# Fitting a helical minibinder to a ferredoxin

Our target was a ferredoxin from Thermoprotei: MAEGKDLSQFQRVVIDQDLCISCGACVAVCPWQALELDENAKARLIWEKCYDDFSCVAACPVKCIYKVSEAPEDAKKKPNWYRLGRQLSPDEQKILQSWKAKYGIQVDPLPPS

We started from this 70-residue minibinder: SPLSLDERERRIAAAIIEDAAEMAEILERLRREGSEESRRKYEEYKRIHIEESKVLREALAEVRRAKAAQ

Folding the sequences together gives this model.
Amino acid sequence: MAEGKDLSQFQRVVIDQDLCISCGACVAVCPWQALELDENAKARLIWEKCYDDFSCVAACPVKCIYKVSEAPEDAKKKPNWYRLGRQLSPDEQKILQSWKAKYGIQVDPLPPS
Amino acid sequence: SPLSLDERERRIAAAIIEDAAEMAEILERLRREGSEESRRKYEEYKRIHIEESKVLREALAEVRRAKAAQ
């Protein structure tokens, strides 16, 4: 299912970790396992795994997860809400930079863990 | 016969989602109350929930790892 997907097709989500209550619902519902709880028990996106399913947006009981196109600007500027799950190829890095430019994302993802 | 890995995953995920809804209702009530005592209870309840929910989160992760190994 993930094979052959064009990473440039997805807007993804923004997570406002300050509002996150650490409930784990987003982790449980994502069919692509694109969400995790970080070291502070806050939801974090694994950027290249997100294919715009958006079950996480619907499942968040405090509504702290947004489609990127609908996200508050201050949420986009906060650090640590997304990371890479693996090293990206040069072409994939270009897709990431284009995505950041398109949606006004100025913060870098955390590196793969 | 024992439950399949898919069925175990679904049941654990459903439990997490149900517990999350309950937590959110309690936290929203405390937020609306707005007193200093309610704000302290809000933070304490959230901390307790994070710790107590680890069992279900670890169980979900374990089932997902087992599915990936098939």

The site combined the target's Ile21-to-Gly24 loop, a helical stretch including Val27, Ala28 and Val29, and nearby Gln33, Leu37, Ala41 and Pro61. Two binder helices lay across this largely nonpolar surface. All structures and binding outcomes here were computed, and none was measured in the lab.

## 1. Ile16Val

Ile16, on the binder's first helix, rested against the target's Gly24 and Ala28. Modelled with the target, the valine variant seemed a weaker binder, so the starting sequence remained the working design.

Valine reached the same partners, but the binder's Ala20 lost the target's Cys23, and its Leu27 lost the target's Ile21. Removing one carbon apparently let the helices settle differently.

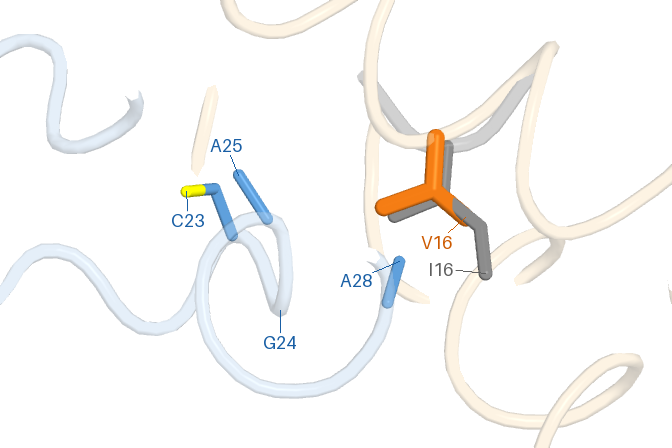
Ile16Val beside the target's Gly24 and Ala28, with the old side chain gray, the new one orange and target residues blue. Here and below, any dashes link polar atoms that lie close in one sampled model; some don't hold up in repeat predictions, and the text doesn't count them.

## 2. Ala21Asn/Glu25Ala

Neither of these first-helix residues had a steady contact with the target. In terms of predicted binding, the pair was a large improvement, and it became the working design.

Asn21 only grazed the target's Pro61, and Ala25 made no lasting contact, while the binder's Ile50 gained the target's Ala41. These contacts hardly explain the gain. Alanine may have steadied the helix, or shedding a negative charge may have helped, but neither change was tested alone.

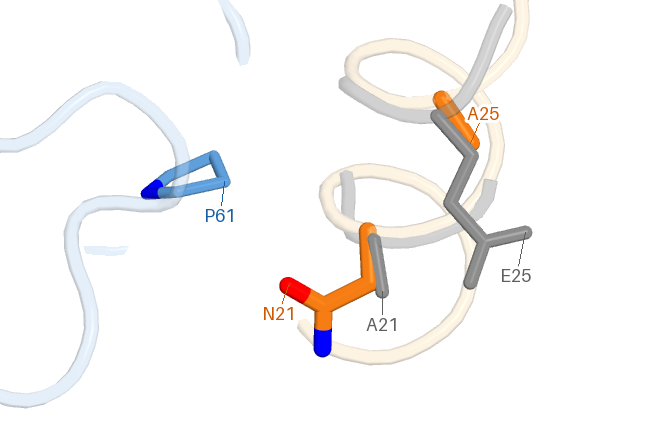
Ala21Asn/Glu25Ala near the target's Pro61.

## 3. Ala24Leu/Ile50Gln

The binder's Ala24 sat against the target's Pro61, and Ile50, on the second helix, against the target's Ser22 and Ala41. With both changes, the binder ended up with much worse predicted binding, and we kept neither.

The pose shifted. Leu24 still met Pro61, but Gln50 moved to the target's Ile21, and the binder's Ala20 and Met23 lost the target's Cys23. Extra bulk at 24 or polarity at 50 could have displaced the helices.

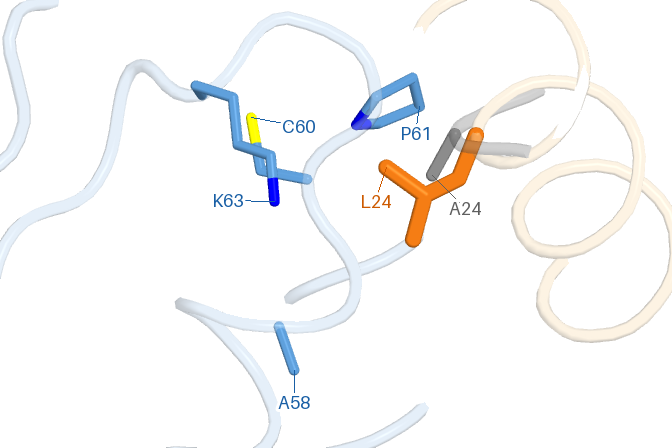
Ala24Leu beside the target's Cys60 and Pro61, with the old binder laid onto the new pose.

## 4. Arg64Thr

Arg64, on the binder's second helix, hydrogen-bonded to the backbone of the target's Val27 and Ala28 and leaned on its Gln33. Think of this change as a large predicted downgrade; we kept arginine.

The variant could not be placed with confidence. Threonine was probably too short to reach those backbone groups.

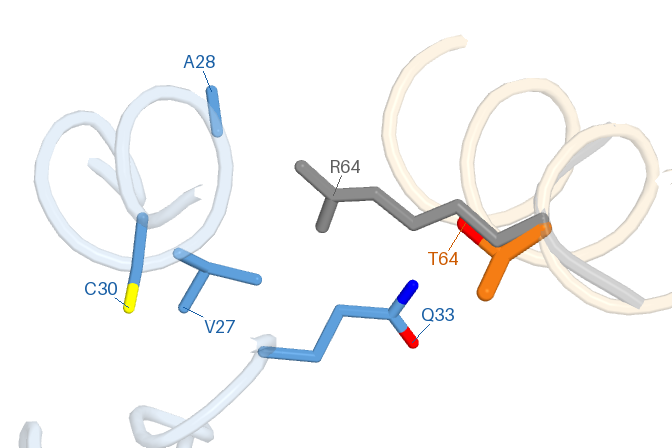
Arg64Thr laid onto the earlier pose, near the target's Val27, Ala28 and Gln33.

## 5. Asn21Gln/Leu60Met

The binder's Asn21 brushed the target's Pro61, while Leu60, on the second helix, pressed against the target's Ala28. Predicted binding strength fell far below that of the working design, and both changes were dropped.

Gln21 found no steady partner, Met60 only skimmed Ala28, and the binder's Ala13 lost Ala28 altogether. Flexible methionine may have fitted less snugly than branched leucine, though Gln21 could share the blame.

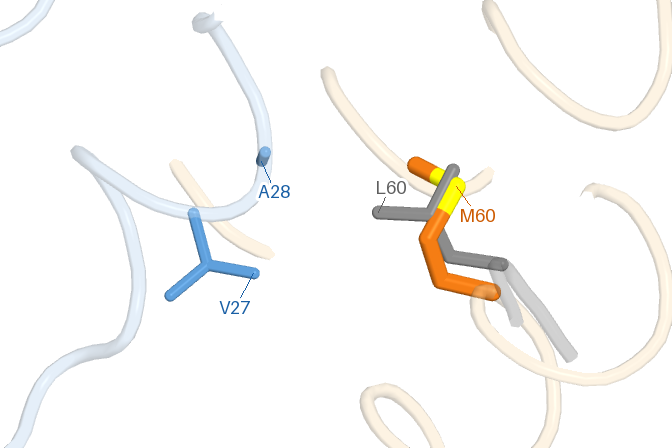
Leu60Met beside the target's Val27 and Ala28.

## 6. Arg64Glu

This change put a negative charge where the binder's arginine had bonded to the backbone of the target's Val27 and Ala28. The modelled variant seemed a far weaker binder and was discarded.

No reliable pose emerged. Backbone carbonyl oxygens accept hydrogen bonds, and charged glutamate has no donor to offer them.

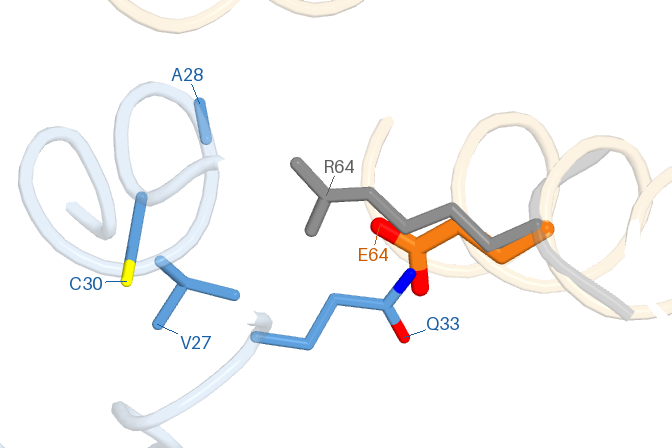
Arg64Glu laid onto the earlier pose, near the target's Val27, Ala28 and Gln33.

## 7. Ala13Met/Ile16Tyr

On the first helix, Ala13 touched the target's Ala28, and Ile16 covered its Gly24 and Ala28. In terms of predicted binding, the pair was a long step backward, and the working design stood.

The binder's placement became uncertain. Glycine and alanine let a helix approach closely, so either larger side chain may have propped it away.

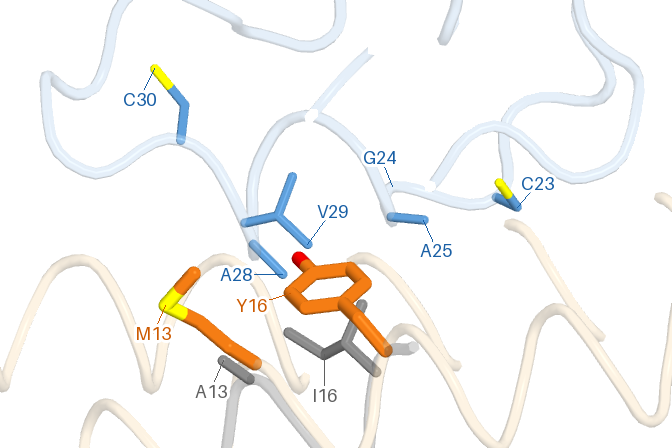
Ala13Met/Ile16Tyr laid onto the earlier pose, near the target's Gly24, Ala28 and Val29.

## 8. Leu27Phe

Leu27, on the binder's first helix, lay against the target's Ile21. As for phenylalanine here, predicted binding ended up much worse, so leucine stayed.

The ring still met Ile21, leaving the drop unexplained by contacts. Perhaps a flat, rigid side chain fitted that branched neighbour poorly.

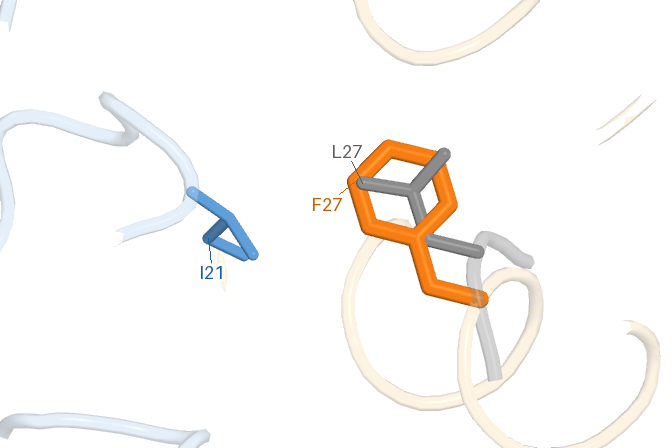
Leu27Phe beside the target's Ile21.

## 9. Ile16Leu/Lys46Glu

The binder's Ile16 spanned the target's Gly24 and Ala28, while Lys46, on the second helix, just reached the target's Ile21. This pair amounted to a large predicted downgrade and was left behind.

Leu16 kept Ala28 but lost Gly24, and the binder's Met23 lost the target's Cys23. Glu46 still grazed Ile21. Leucine's different branching may have spoiled the fit, although the charge reversal could also have mattered.

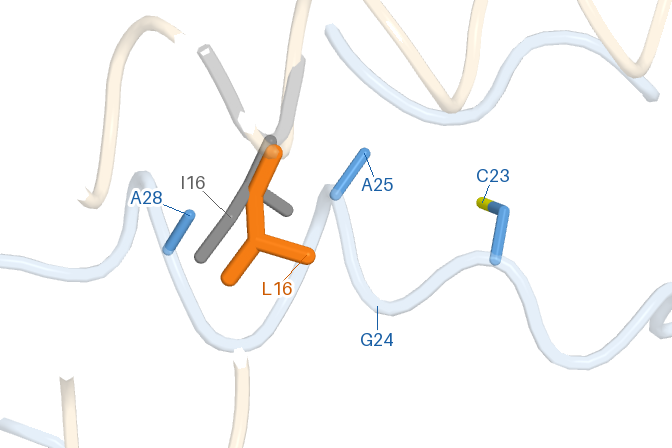
Ile16Leu beside the target's Gly24 and Ala28.

## 10. Leu27Tyr/Leu60Ala

These binder leucines touched the target's Ile21 and Ala28, respectively. Binding strength for the variant was predicted to be far lower, and we retained both leucines.

There was no trustworthy pose to inspect. Tyrosine may have shared phenylalanine's difficulty at 27, while alanine may have left a gap at 60.

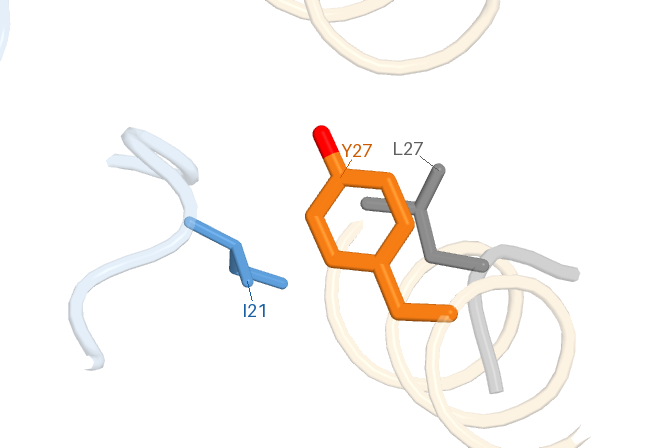
Leu27Tyr near the target's Ile21.

## 11. Asn21Ala/Met23Phe

The binder's Asn21 skimmed the target's Pro61, and Met23, also on the first helix, lay across the target's Ile21 and Cys23. In the modelled complex, this variant seemed a weaker binder, so we kept neither change.

Phe23 held both of methionine's partners, and Ala21 had no steady contact. Such small differences did not reveal which change was responsible.

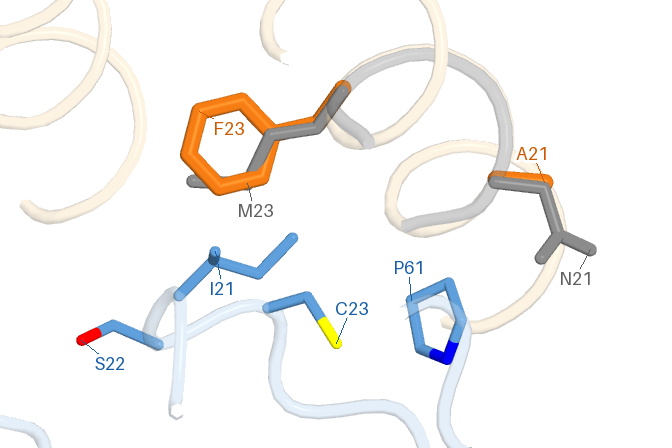
Asn21Ala/Met23Phe near the target's Ile21, Cys23 and Pro61.

## 12. Arg64Lys

Lysine preserved the positive charge of the arginine that bonded to the backbone of the target's Val27 and Ala28. For predicted binding, it was a major step backward, and arginine remained.

Again, no dependable pose appeared, so charge alone seemed insufficient. Arginine's long reach and broad guanidinium group, able to donate several hydrogen bonds, probably set it apart from all three replacements.

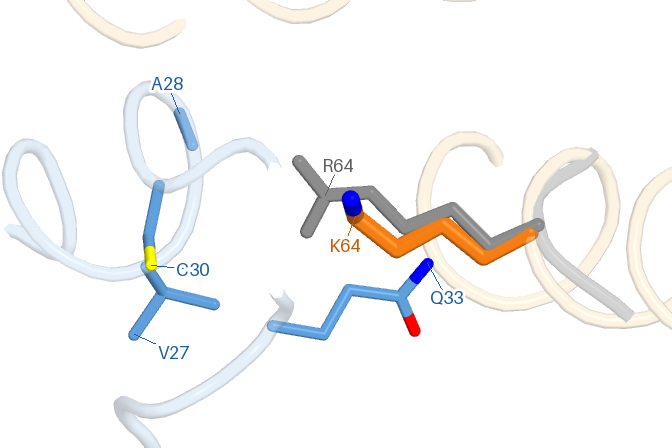
Arg64Lys laid onto the earlier pose, near the target's Val27, Ala28 and Gln33.

## 13. Ala20Ser

Ala20, on the binder's first helix, nestled against the target's Cys23. With serine, the binder was predicted to bind about as well as before, and we stayed with alanine.

Serine kept the contact and added a hydrogen bond to the backbone of Cys23. That bond may merely have repaid the cost of taking a hydroxyl out of water.

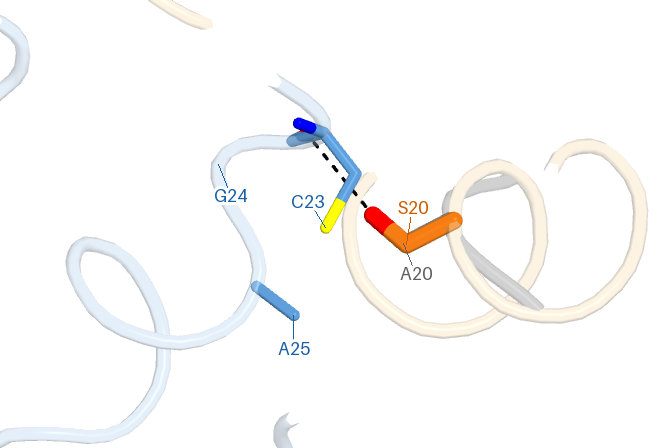
Ala20Ser beside the target's Cys23 and Gly24.

## 14. Tyr42Met

Tyr42, on the second helix, made only glancing contact with the target's Ile21. Think of this change as neutral for predicted binding; it was not adopted.

Methionine had no steady contact, suggesting that the tyrosine had contributed little to the interface.

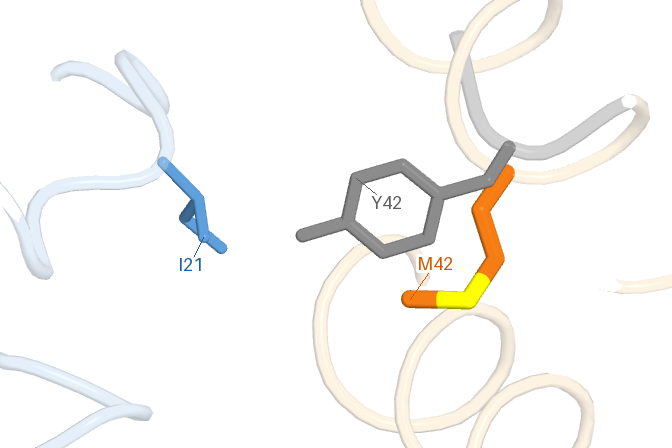
Tyr42Met near the target's Ile21.

## 15. Ala20Arg/His49Val

The binder's Ala20 touched the target's Cys23, while His49, on the second helix, had no regular partner. Predicted binding strength came out far below the working design's, and the pair was set aside.

Arg20 reached the target's Ala25, Ala59 and Pro61, hydrogen-bonding to the backbone of Ala59. Val49 met the target's Ile21, but the binder's Met23 and Leu27 both lost it. The new contacts, perhaps forced by arginine's bulk, apparently displaced more useful ones.

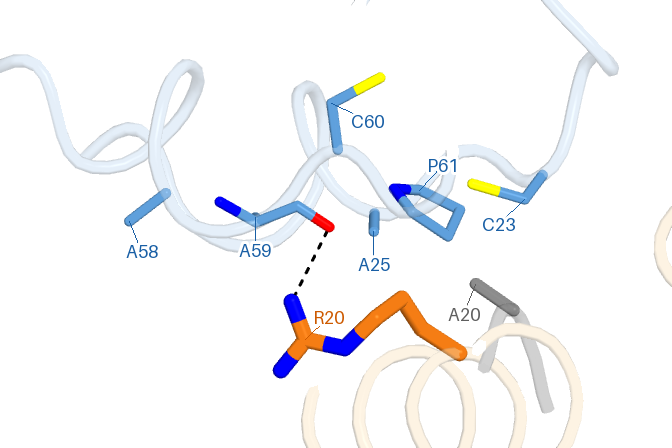
Ala20Arg near the target's Cys23, Ala25, Ala59 and Pro61.

## 16. Asn21Ala/Ser53Lys

The binder's Asn21 lightly touched the target's Pro61, and Ser53, on the second helix, had no steady contact. The modelled variant seemed a stronger binder, and both changes entered the working design.

Ala21 grazed Pro61, Lys53 found no lasting partner, and the binder's Ile50 lost the target's Ala41, so contacts offered no explanation. Both new residues favor helices, which may have helped. Asparagine at 21 was evidently dispensable in this setting.

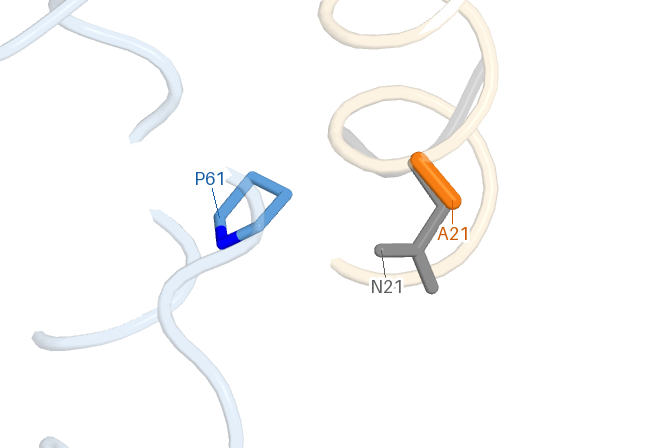
Asn21Ala near the target's Pro61.

## 17. Met23Tyr

The binder's Met23 rested on the target's Ile21 and Cys23. In terms of predicted binding, tyrosine was an improvement, and we carried it forward.

Tyr23 kept both partners and hydrogen-bonded to the backbone of Ile21, while the binder's Ile17 gained the target's Ala28. The hydroxyl may have supplied what phenylalanine lacked in design 11, although those variants also differed at position 53.

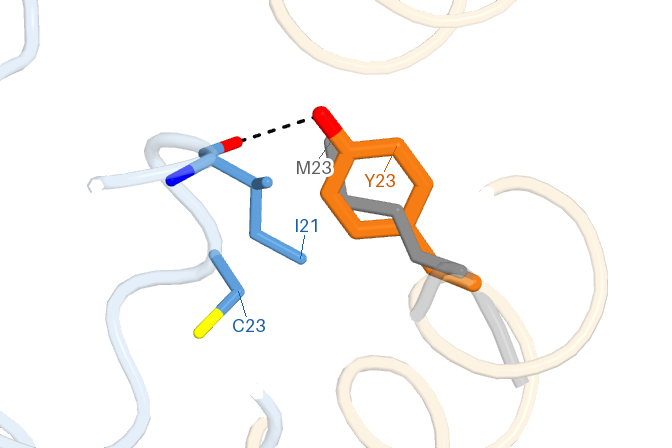
Met23Tyr beside the target's Ile21 and Cys23.

## 18. Tyr23Gln/Ile50Leu

The binder's Tyr23 covered the target's Ile21 and Cys23 and bonded to the backbone of Ile21, while Ile50 touched the target's Ser22. As for this pair, predicted binding ended up far worse, and the working design stood.

Gln23 kept the hydrogen bond and the Ile21 contact but lost Cys23. Leu50 traded Ser22 for the target's Ala41, and the binder's Ile17 lost the target's Ala28. The bond alone apparently could not offset the altered packing at one or both positions.

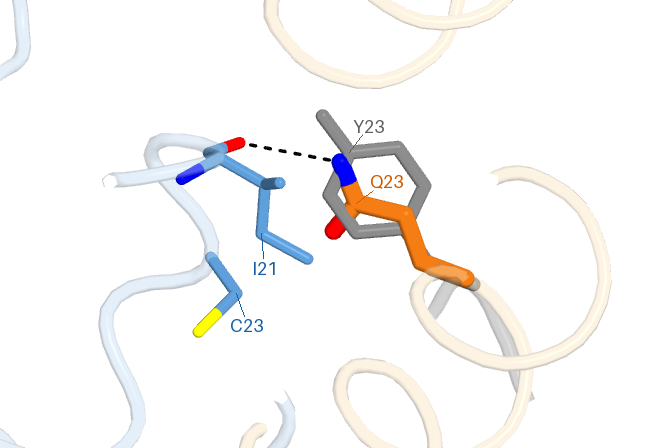
Tyr23Gln beside the target's Ile21 and Cys23.

## What this target wants

The best design was number 17, carrying Met23Tyr/Glu25Ala/Ser53Lys: SPLSLDERERRIAAAIIEDAAEYAAILERLRREGSEESRRKYEEYKRIHIEEKKVLREALAEVRRAKAAQ

Its interface was modelled with confidence, and its predicted binding was far better than at the start.

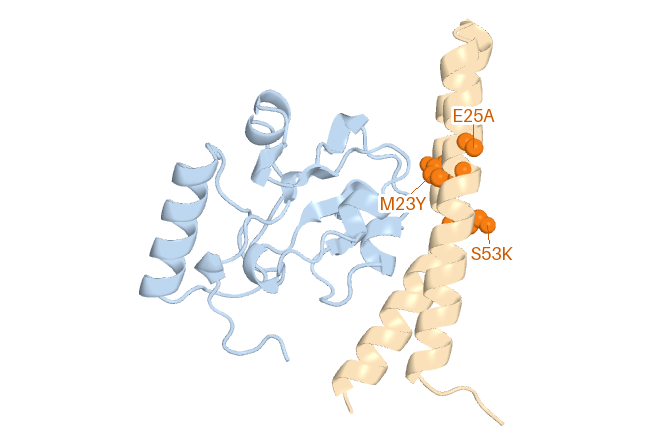
The final complex, with the target pale blue, the binder pale orange and side chains that differ from the start as orange spheres.

The predictions favored two anchors on the target's backbone: the binder's Arg64 at Val27 and Ala28, and its Tyr23 at Ile21, where the ring also covered Cys23. Between and around them, they favored branched nonpolar binder residues: Ile16 over the target's Gly24 and Ala28, Leu27 on Ile21, Ile50 on Ser22 and Leu60 on Ala28. Small residues seemed to suit binder positions 13, 20 and 24, though the evidence against bulk there, like that for Ile50 and Leu60, came from paired changes. The binder's Ile17 and Arg57 also touched the target but were never varied.

The predictions argued against replacing Arg64, even with lysine, shortening Ile16, or putting a ring at 27. An extra hydrogen bond did not guarantee a predicted gain, and binder positions without steady contacts, such as 25 and 53, were worth exploring.